Researcher: The target is the HTH-type transcriptional repressor yvoA from Eubacteriales, and the binder is a nanobody.

The target sequence is: MRAVQFFASIPIYLQVMGDMKRDMAAGALPAGGRVDSVRALAARYGINLNTMQRACAELEREGLLVTRRGIGSFVTEDRERLEALREEMARGLAQAYLEGMAGLGFGRAEAEARLKREGEE

The starting nanobody is: EVQLLESGGGEVQPGGSLRLSCAASGFTLGTYLMSWYRQAPGKQREWVSHITPRGVIDYAESVKGRFTISRDNAKNTLYLQMSSLRAEDTAVYYCARFNVLFINLGPVWGQGTLVTVKP

Backbone model:
Amino acid sequence: MRAVQFFASIPIYLQVMGDMKRDMAAGALPAGGRVDSVRALAARYGINLNTMQRACAELEREGLLVTRRGIGSFVTEDRERLEALREEMARGLAQAYLEGMAGLGFGRAEAEARLKREGEE
Amino acid sequence: EVQLLESGGGEVQPGGSLRLSCAASGFTLGTYLMSWYRQAPGKQREWVSHITPRGVIDYAESVKGRFTISRDNAKNTLYLQMSSLRAEDTAVYYCARFNVLFINLGPVWGQGTLVTVKP
Repeated sequence: MRAVQFFASIPIYLQVMGDMKRDMAAGALPAGGRVDSVRALAARYGINLNTMQRACAELEREGLLVTRRGIGSFVTEDRERLEALREEMARGLAQAYLEGMAGLGFGRAEAEARLKREGEE
Repeated sequence: EVQLLESGGGEVQPGGSLRLSCAASGFTLGTYLMSWYRQAPGKQREWVSHITPRGVIDYAESVKGRFTISRDNAKNTLYLQMSSLRAEDTAVYYCARFNVLFINLGPVWGQGTLVTVKP
């Protein structure tokens, strides 16, 4: 697991949720795969147990984690849900790019052209 | 252009109430993590409350039970209803938009609205 630096002004449980979602979308936490225990995850992130429990509970409510009593926690087997997460992430990155380019004075057409240029180098 | 414009700040007596508004433009408010922050003179900006796209709400302990966050997606506006105001609530209140999946890209901040609680 990579080192995670937390922003002090944002609740840590939301940051941990985001980090785990990125791993799910990228396949580092694959569909149906076992996820470490809440205690093990809290130790690896360097956060208290209650914060980790909240992050996992919210991921379960979002349909991304499944707890099987007496067995453990797993990434959902619902591949459509995981693809929806990946699409949400892609849309967010695209919007951030367009907003950043607009802040520099570039229109959508120029922003698109710059992406094409970057891919051809 | 993405903008957040806060309003509703002002001077109020202890125990009073105010409602802050944050009008969002250039994006759909309900699809982002929306938050209220505040900064008292000489202090660091601190988190007050948030509402997630799914409608999950949370509050800092210091305001729980006194403040209520809400949104009106049709008006693209975030609200903070403040009641039982105390002197320590005096601060500039900021609206913030976060993409929780890419927090390192940073938030969009409003300009802030001043709340002053005076005896």

Where do they meet?

Modeller: The site combines a loop near the target's N-terminus, from F7 to P11, with helical surfaces around Y13 to R22, R54 to E62 and R81 to E99. The nanobody's CDR2 faces target Y13, R54 and E62, while CDR3 reaches from target F7 across to M89 and E99. Numbering is sequential along each chain, with no antibody scheme. All structures and binding effects here are computed predictions rather than measurements.

Researcher: What does D58E+V100Q do to the starting nanobody?

Modeller: Predicted affinity stays about the same, so the start remains the incumbent. In CDR2, the longer glutamate keeps the salt bridge to target R54 and also rests against that residue and target Y13. In CDR3, glutamine only grazes the target, as valine does, and binder N104 loses its contact with target F7.

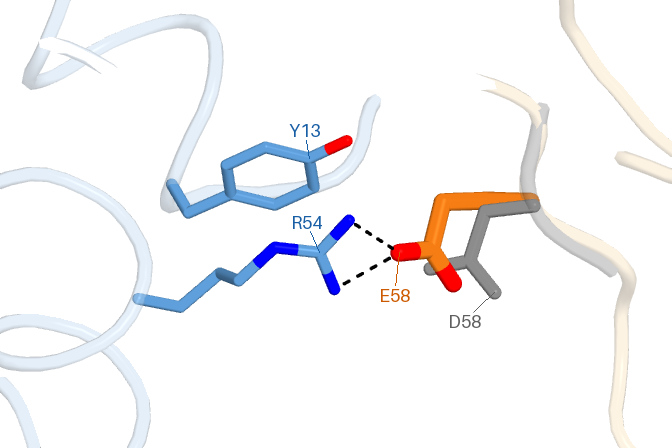
D58E is shown with the old side chain in gray, the new one in orange, and target Y13 and R54 in blue. These views use one predicted model apiece and draw its polar contacts as dashes; the discussion ignores those that don't recur across predictions.

Researcher: And R54F+F102L?

Modeller: It ranks about level, and neither change is kept. Binder F54 retains the arginine's contact with target E62 and adds packing and a backbone hydrogen bond to target R61. The smaller leucine at 102 gives up target R22 but holds M89 and L93 and gains G92. Gains and losses may cancel.

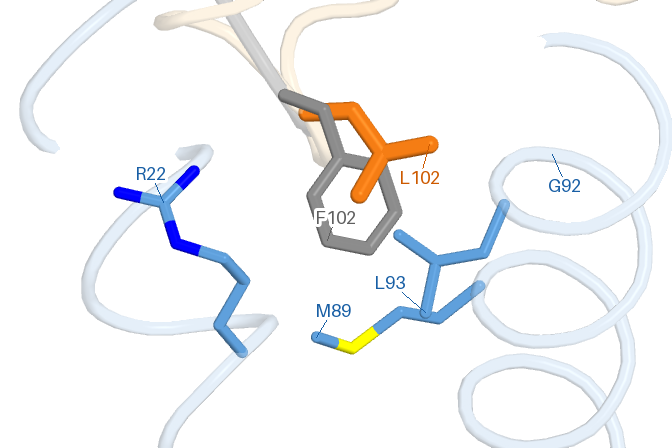
F102L is shown with target R22, M89, G92 and L93.

Researcher: How about V100I+N104D, both in CDR3?

Modeller: This variant is predicted to bind more tightly and becomes the incumbent. Isoleucine, one carbon larger than valine, turns a glancing touch on target L14 into hydrophobic packing. Aspartate lies against target F7 just as asparagine does. Either the packing or the added charge could be responsible.

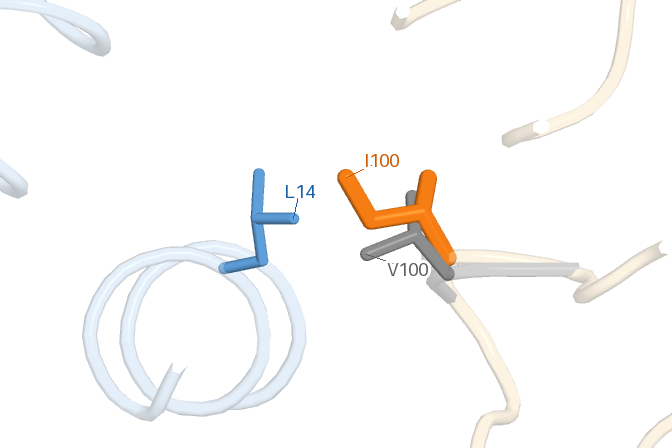
V100I is shown beside target L14.

Researcher: What happens with R54S+L101R?

Modeller: Predicted affinity falls sharply. In the incumbent, binder R54 leans on target E62, and L101 nestles among target K21, L85, E88 and M89. The variant cannot be placed reliably, so its contacts are unknown. Arginine plausibly suits that partly hydrophobic patch poorly, with the positive target K21 and R22 nearby.

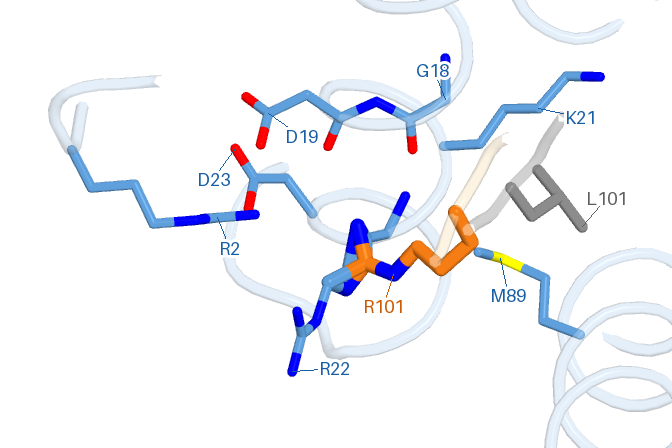
L101R is shown with target residues including K21, R22 and M89.

Researcher: And R54S+N99Q?

Modeller: That ranks lower. Serine removes the long side chain that meets target E62, while glutamine lengthens a CDR3 residue that only brushes target G92. The pose is again uncertain. R54S is common to both setbacks, but it never appears alone.

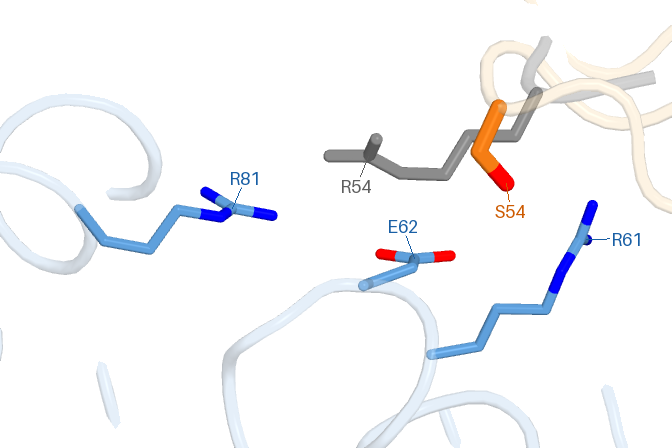
Binder R54S is shown with target R61, E62 and R81.

Researcher: What about L101V+F102Y?

Modeller: The modelled interaction gets weaker. Valine keeps target K21, M89 and the backbone hydrogen bond to R22, but no longer reaches L85 or E88. Tyrosine preserves the phenylalanine's contacts, while binder I100 and I103 slip off target L14 and F7, respectively. An underfilled patch at 101 is a likely cause, though the new hydroxyl may also cost something.

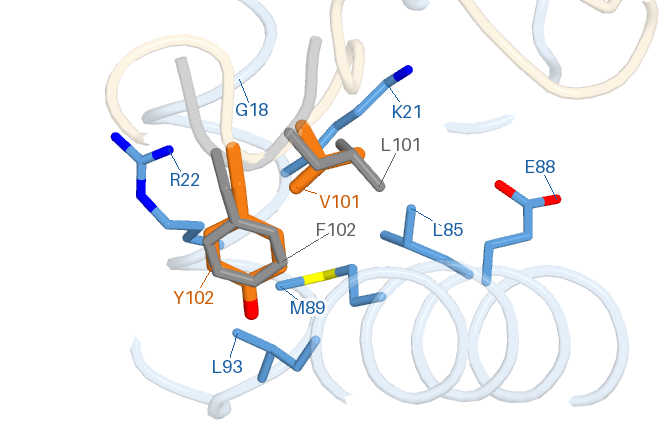
L101V+F102Y is shown with target K21, R22, L85, E88, M89 and L93.

Researcher: How does F102D+L105V fare?

Modeller: It is predicted to destabilize the complex. The F102 ring lies against target R22, M89 and L93, whereas aspartate merely skims R22 and L93. A short, charged group probably cannot replace that nonpolar surface, even beside an arginine. Valine at 105 also loses a faint contact with target A96.

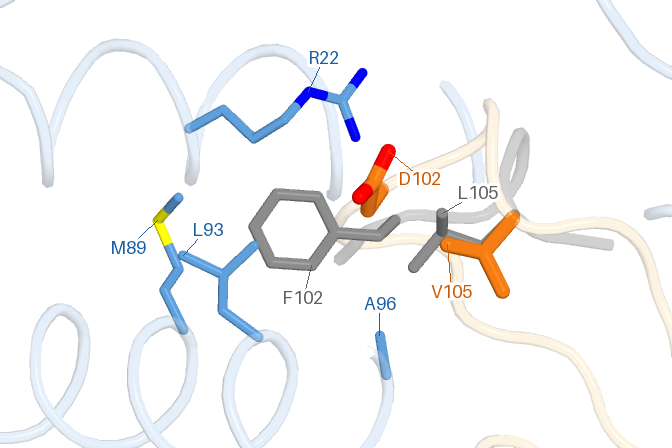
F102D+L105V is shown with target R22, M89, L93 and A96.

Researcher: What of the tryptophans in D58W+D104W?

Modeller: That variant is predicted to bind more weakly. Binder D58 forms a salt bridge with target R54 and a hydrogen bond with target Y13, and binder D104 sits against target F7. Tryptophan replaces each charge with bulk, but without a dependable pose the cause stays open.

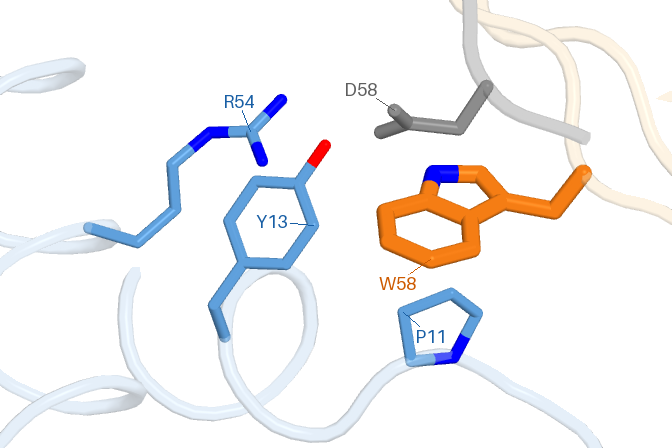
D58W is shown with target P11, Y13 and R54.

Researcher: And D58W+L101H?

Modeller: Predicted affinity is essentially unchanged, and the incumbent stays. Tryptophan trades the aspartate's polar bonds for packing against target P11, Y13 and R54. Histidine loses target L85 but hydrogen-bonds to E88. This hints that D104W is the greater burden in the previous variant, unless histidine is compensating here.

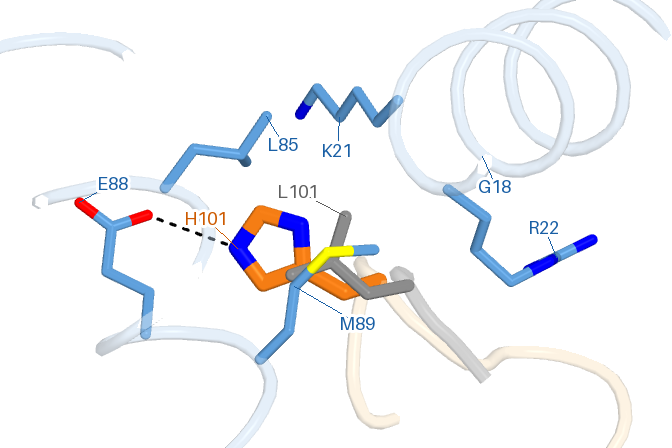
L101H is shown with target K21, R22, L85, E88 and M89.

Researcher: What does T31S+L101F give?

Modeller: A large rise in predicted affinity, and a new incumbent. Position 31, in CDR1, has no lasting target contact before or after. F101 meets the same target residues as leucine, K21, L85, E88 and M89, and keeps the backbone hydrogen bond to R22. The broader ring probably fills this patch more fully, although its effect is not isolated. Elsewhere, binder D58 settles against target Y13, while I100 eases off target L14.

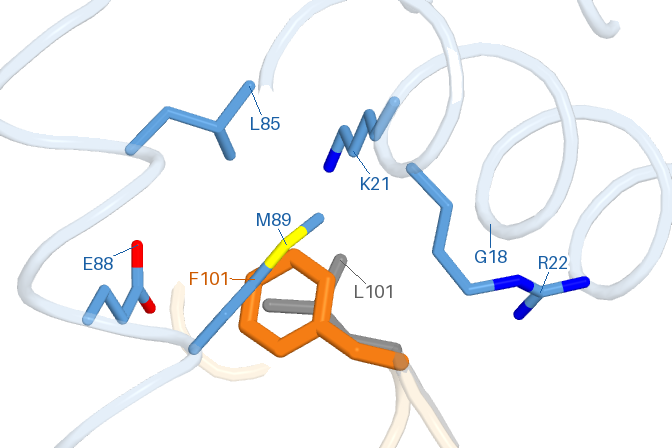
L101F is shown with target K21, R22, L85, E88 and M89.

Researcher: How about N99M+L105V?

Modeller: It ranks lower than the incumbent. Methionine makes firmer contact with target G92 than asparagine does, but valine loses the leucine's light touch on target L93. Farther away, the hydrogen bonds from binder G26 to target Q95 and from binder D58 to target Y13 disappear. Those losses may outweigh the local gain.

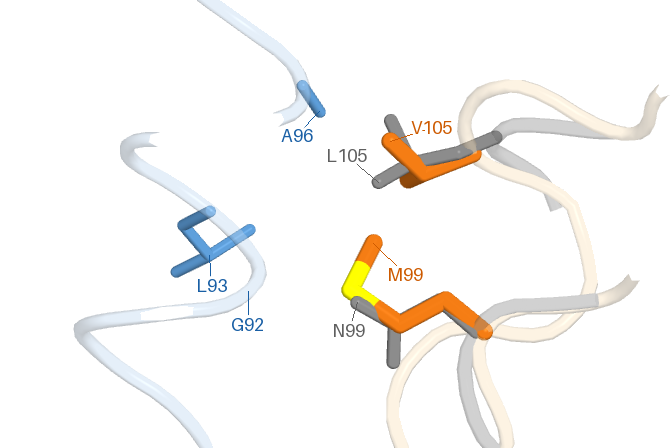
N99M+L105V is shown with target G92, L93 and A96.

Researcher: And R97I+L105Y?

Modeller: The modelled interaction gets much weaker. Binder R97, at the base of CDR3, makes a salt bridge with target E99 that isoleucine cannot form. Tyrosine adds bulk where leucine just reaches target L93 and A96. Lost charge pairing and crowding are both plausible, but there is no trustworthy pose to distinguish them.

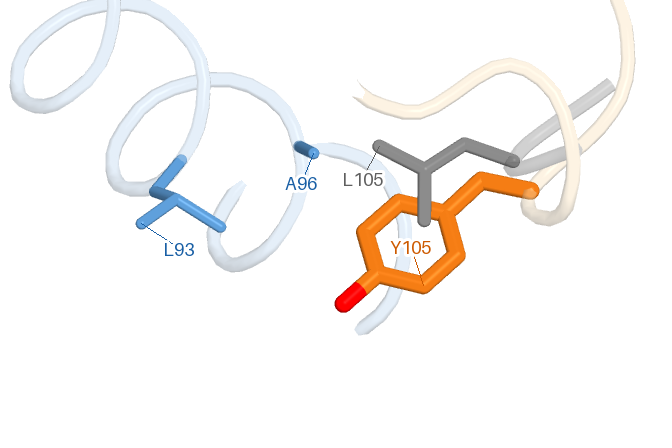
L105Y is shown with target L93 and A96.

Researcher: What comes of P53L+F102L?

Modeller: It is predicted to bind far more weakly. Leucine at 53 gains a contact with target E88 that the CDR2 proline lacks, but L102 holds only target L93, losing R22 and M89. Binder D58 also parts from target Y13. F102L keeps M89 in the earlier, neutral pairing with R54F, so its effect seems to depend on its surroundings, or losing the rigid proline may be costly.

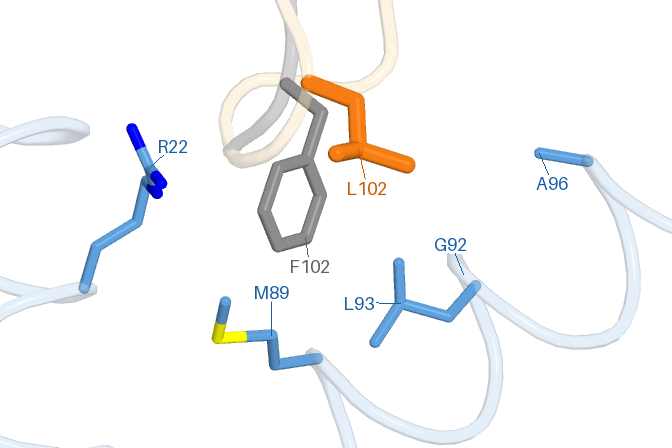
F102L is shown with target R22, M89, G92, L93 and A96.

Researcher: What about I100Y+F102M?

Modeller: Predicted affinity falls steeply. Tyrosine hydrogen-bonds to target K21, where isoleucine only grazes L14 and G18, but binder F101 loses its packing against that same lysine. Methionine at 102 keeps target L93 and lets go of R22 and M89. The new polar bond seems a poor exchange for snug CDR3 packing.

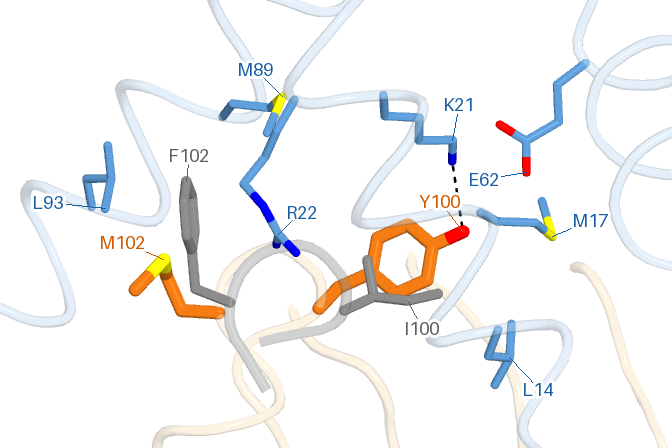
I100Y+F102M is shown with target L14, K21, R22, M89 and L93.

Researcher: How does S31N+V56T compare?

Modeller: It ranks higher, and both changes are carried forward. In CDR2, valine simply rests on target E58, whereas the similarly shaped threonine offers that carboxylate a hydrogen bond. N31 comes within light reach of target R91, and binder L105 closes onto target A96, though D58 loses target Y13. The hydroxyl is an appealing explanation, but the credit belongs to the pair.

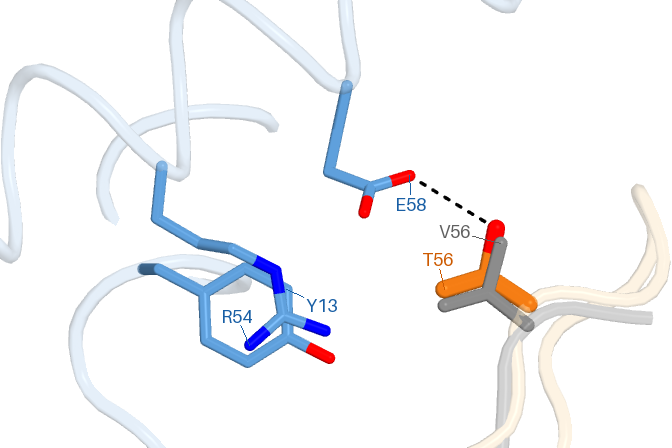
V56T is shown with target Y13, R54 and E58.

Researcher: And F102M+I103L?

Modeller: The pair is predicted to destabilize the complex. Leucine at 103 preserves the isoleucine's contacts with target F7, I10 and Q15, while M102 again loses target R22 and M89. Binder D104 and L105 also come away from target F7 and A96. The missing ring is the likelier cause.

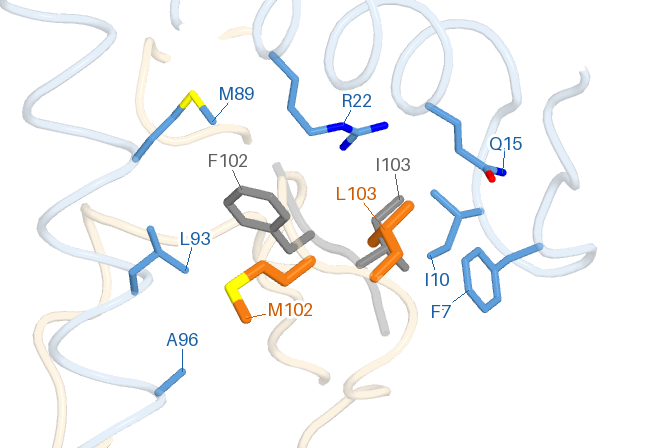
F102M+I103L is shown with target F7, I10, Q15, R22, M89 and L93.

Researcher: What does H50M+D58Q do in CDR2?

Modeller: It ranks far lower. Methionine still touches target P11 and L14 but loses the histidine's packing and hydrogen bond with Y13. Neutral glutamine gives up the salt bridge to target R54, and binder T56 loses its bond to target E58. A new salt bridge from binder R54 to target E62 apparently cannot make up for this.

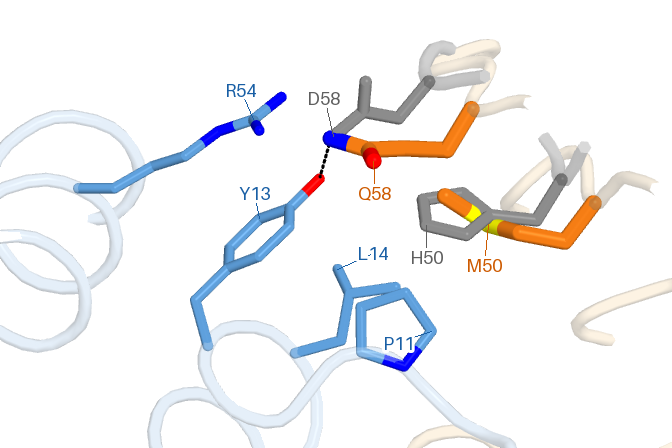
H50M+D58Q is shown with target P11, Y13, L14 and R54.

Researcher: And T56K+N99L?

Modeller: This variant is predicted to bind much more weakly. Lysine replaces the threonine's hydrogen bond to target E58 with a salt bridge, but brings its positive charge close to target R61. Leucine at 99, like asparagine, hardly engages the target. Repulsion may contribute, as may the loss of binder H50's contact with target P11 and L105's with target A96.

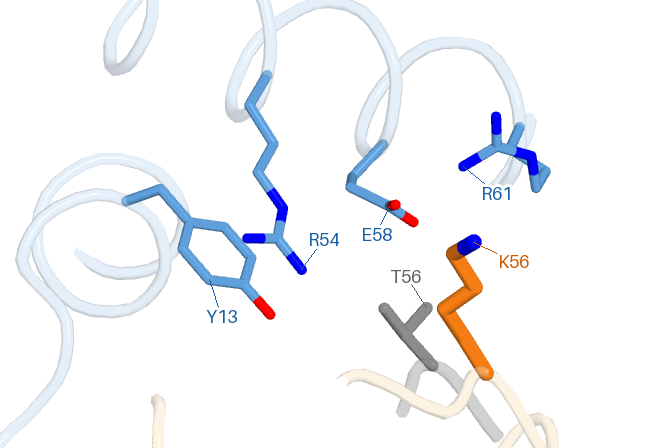
T56K is shown with target Y13, R54, E58 and R61.

Researcher: Which design is best overall?

Modeller: The one carrying T31N+V56T+V100I+L101F+N104D relative to the start. It is predicted to bind far more tightly, and its interface is modelled with confidence.

Its sequence is: EVQLLESGGGEVQPGGSLRLSCAASGFTLGNYLMSWYRQAPGKQREWVSHITPRGTIDYAESVKGRFTISRDNAKNTLYLQMSSLRAEDTAVYYCARFNIFFIDLGPVWGQGTLVTVKP

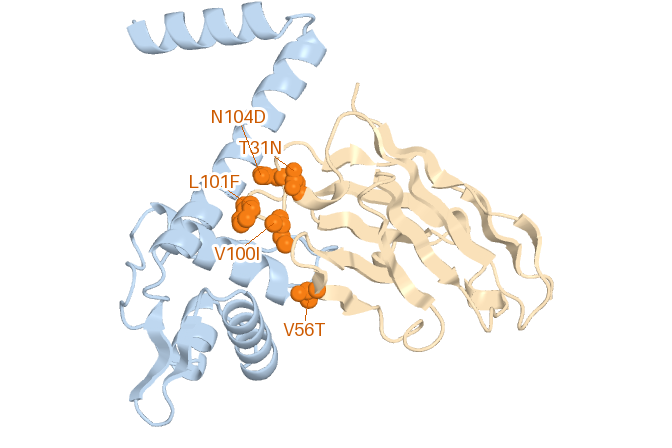
The final complex is shown with the target in pale blue, the binder in pale orange and the side chains that differ from the start as orange spheres.

Researcher: So what does this target want from a binder?

Modeller: The predictions favor large nonpolar side chains in CDR3: phenylalanine at 101 against target K21, L85, E88 and M89, and another at 102 against target R22, M89 and L93. Binder F98 and I103 cover target I10, and R97 supplies a positive partner for target E99. In CDR2 they favor matched polar groups, with H50 bonding to target Y13, a small hydroxyl at 56 for target E58, and an acid at 58 for target R54. Framework Y37 and W47 hold the target's loop at S9 and P11.

They disfavor variants that shrink 101 or put arginine there, pull 102 away from target M89, remove R97, strip the polar bonds from 50 and 58 together, or place lysine near target R61. Because the changes come in pairs, these preferences by position are inferences. Throughout, a new contact tends to count for little when established ones are lost around it.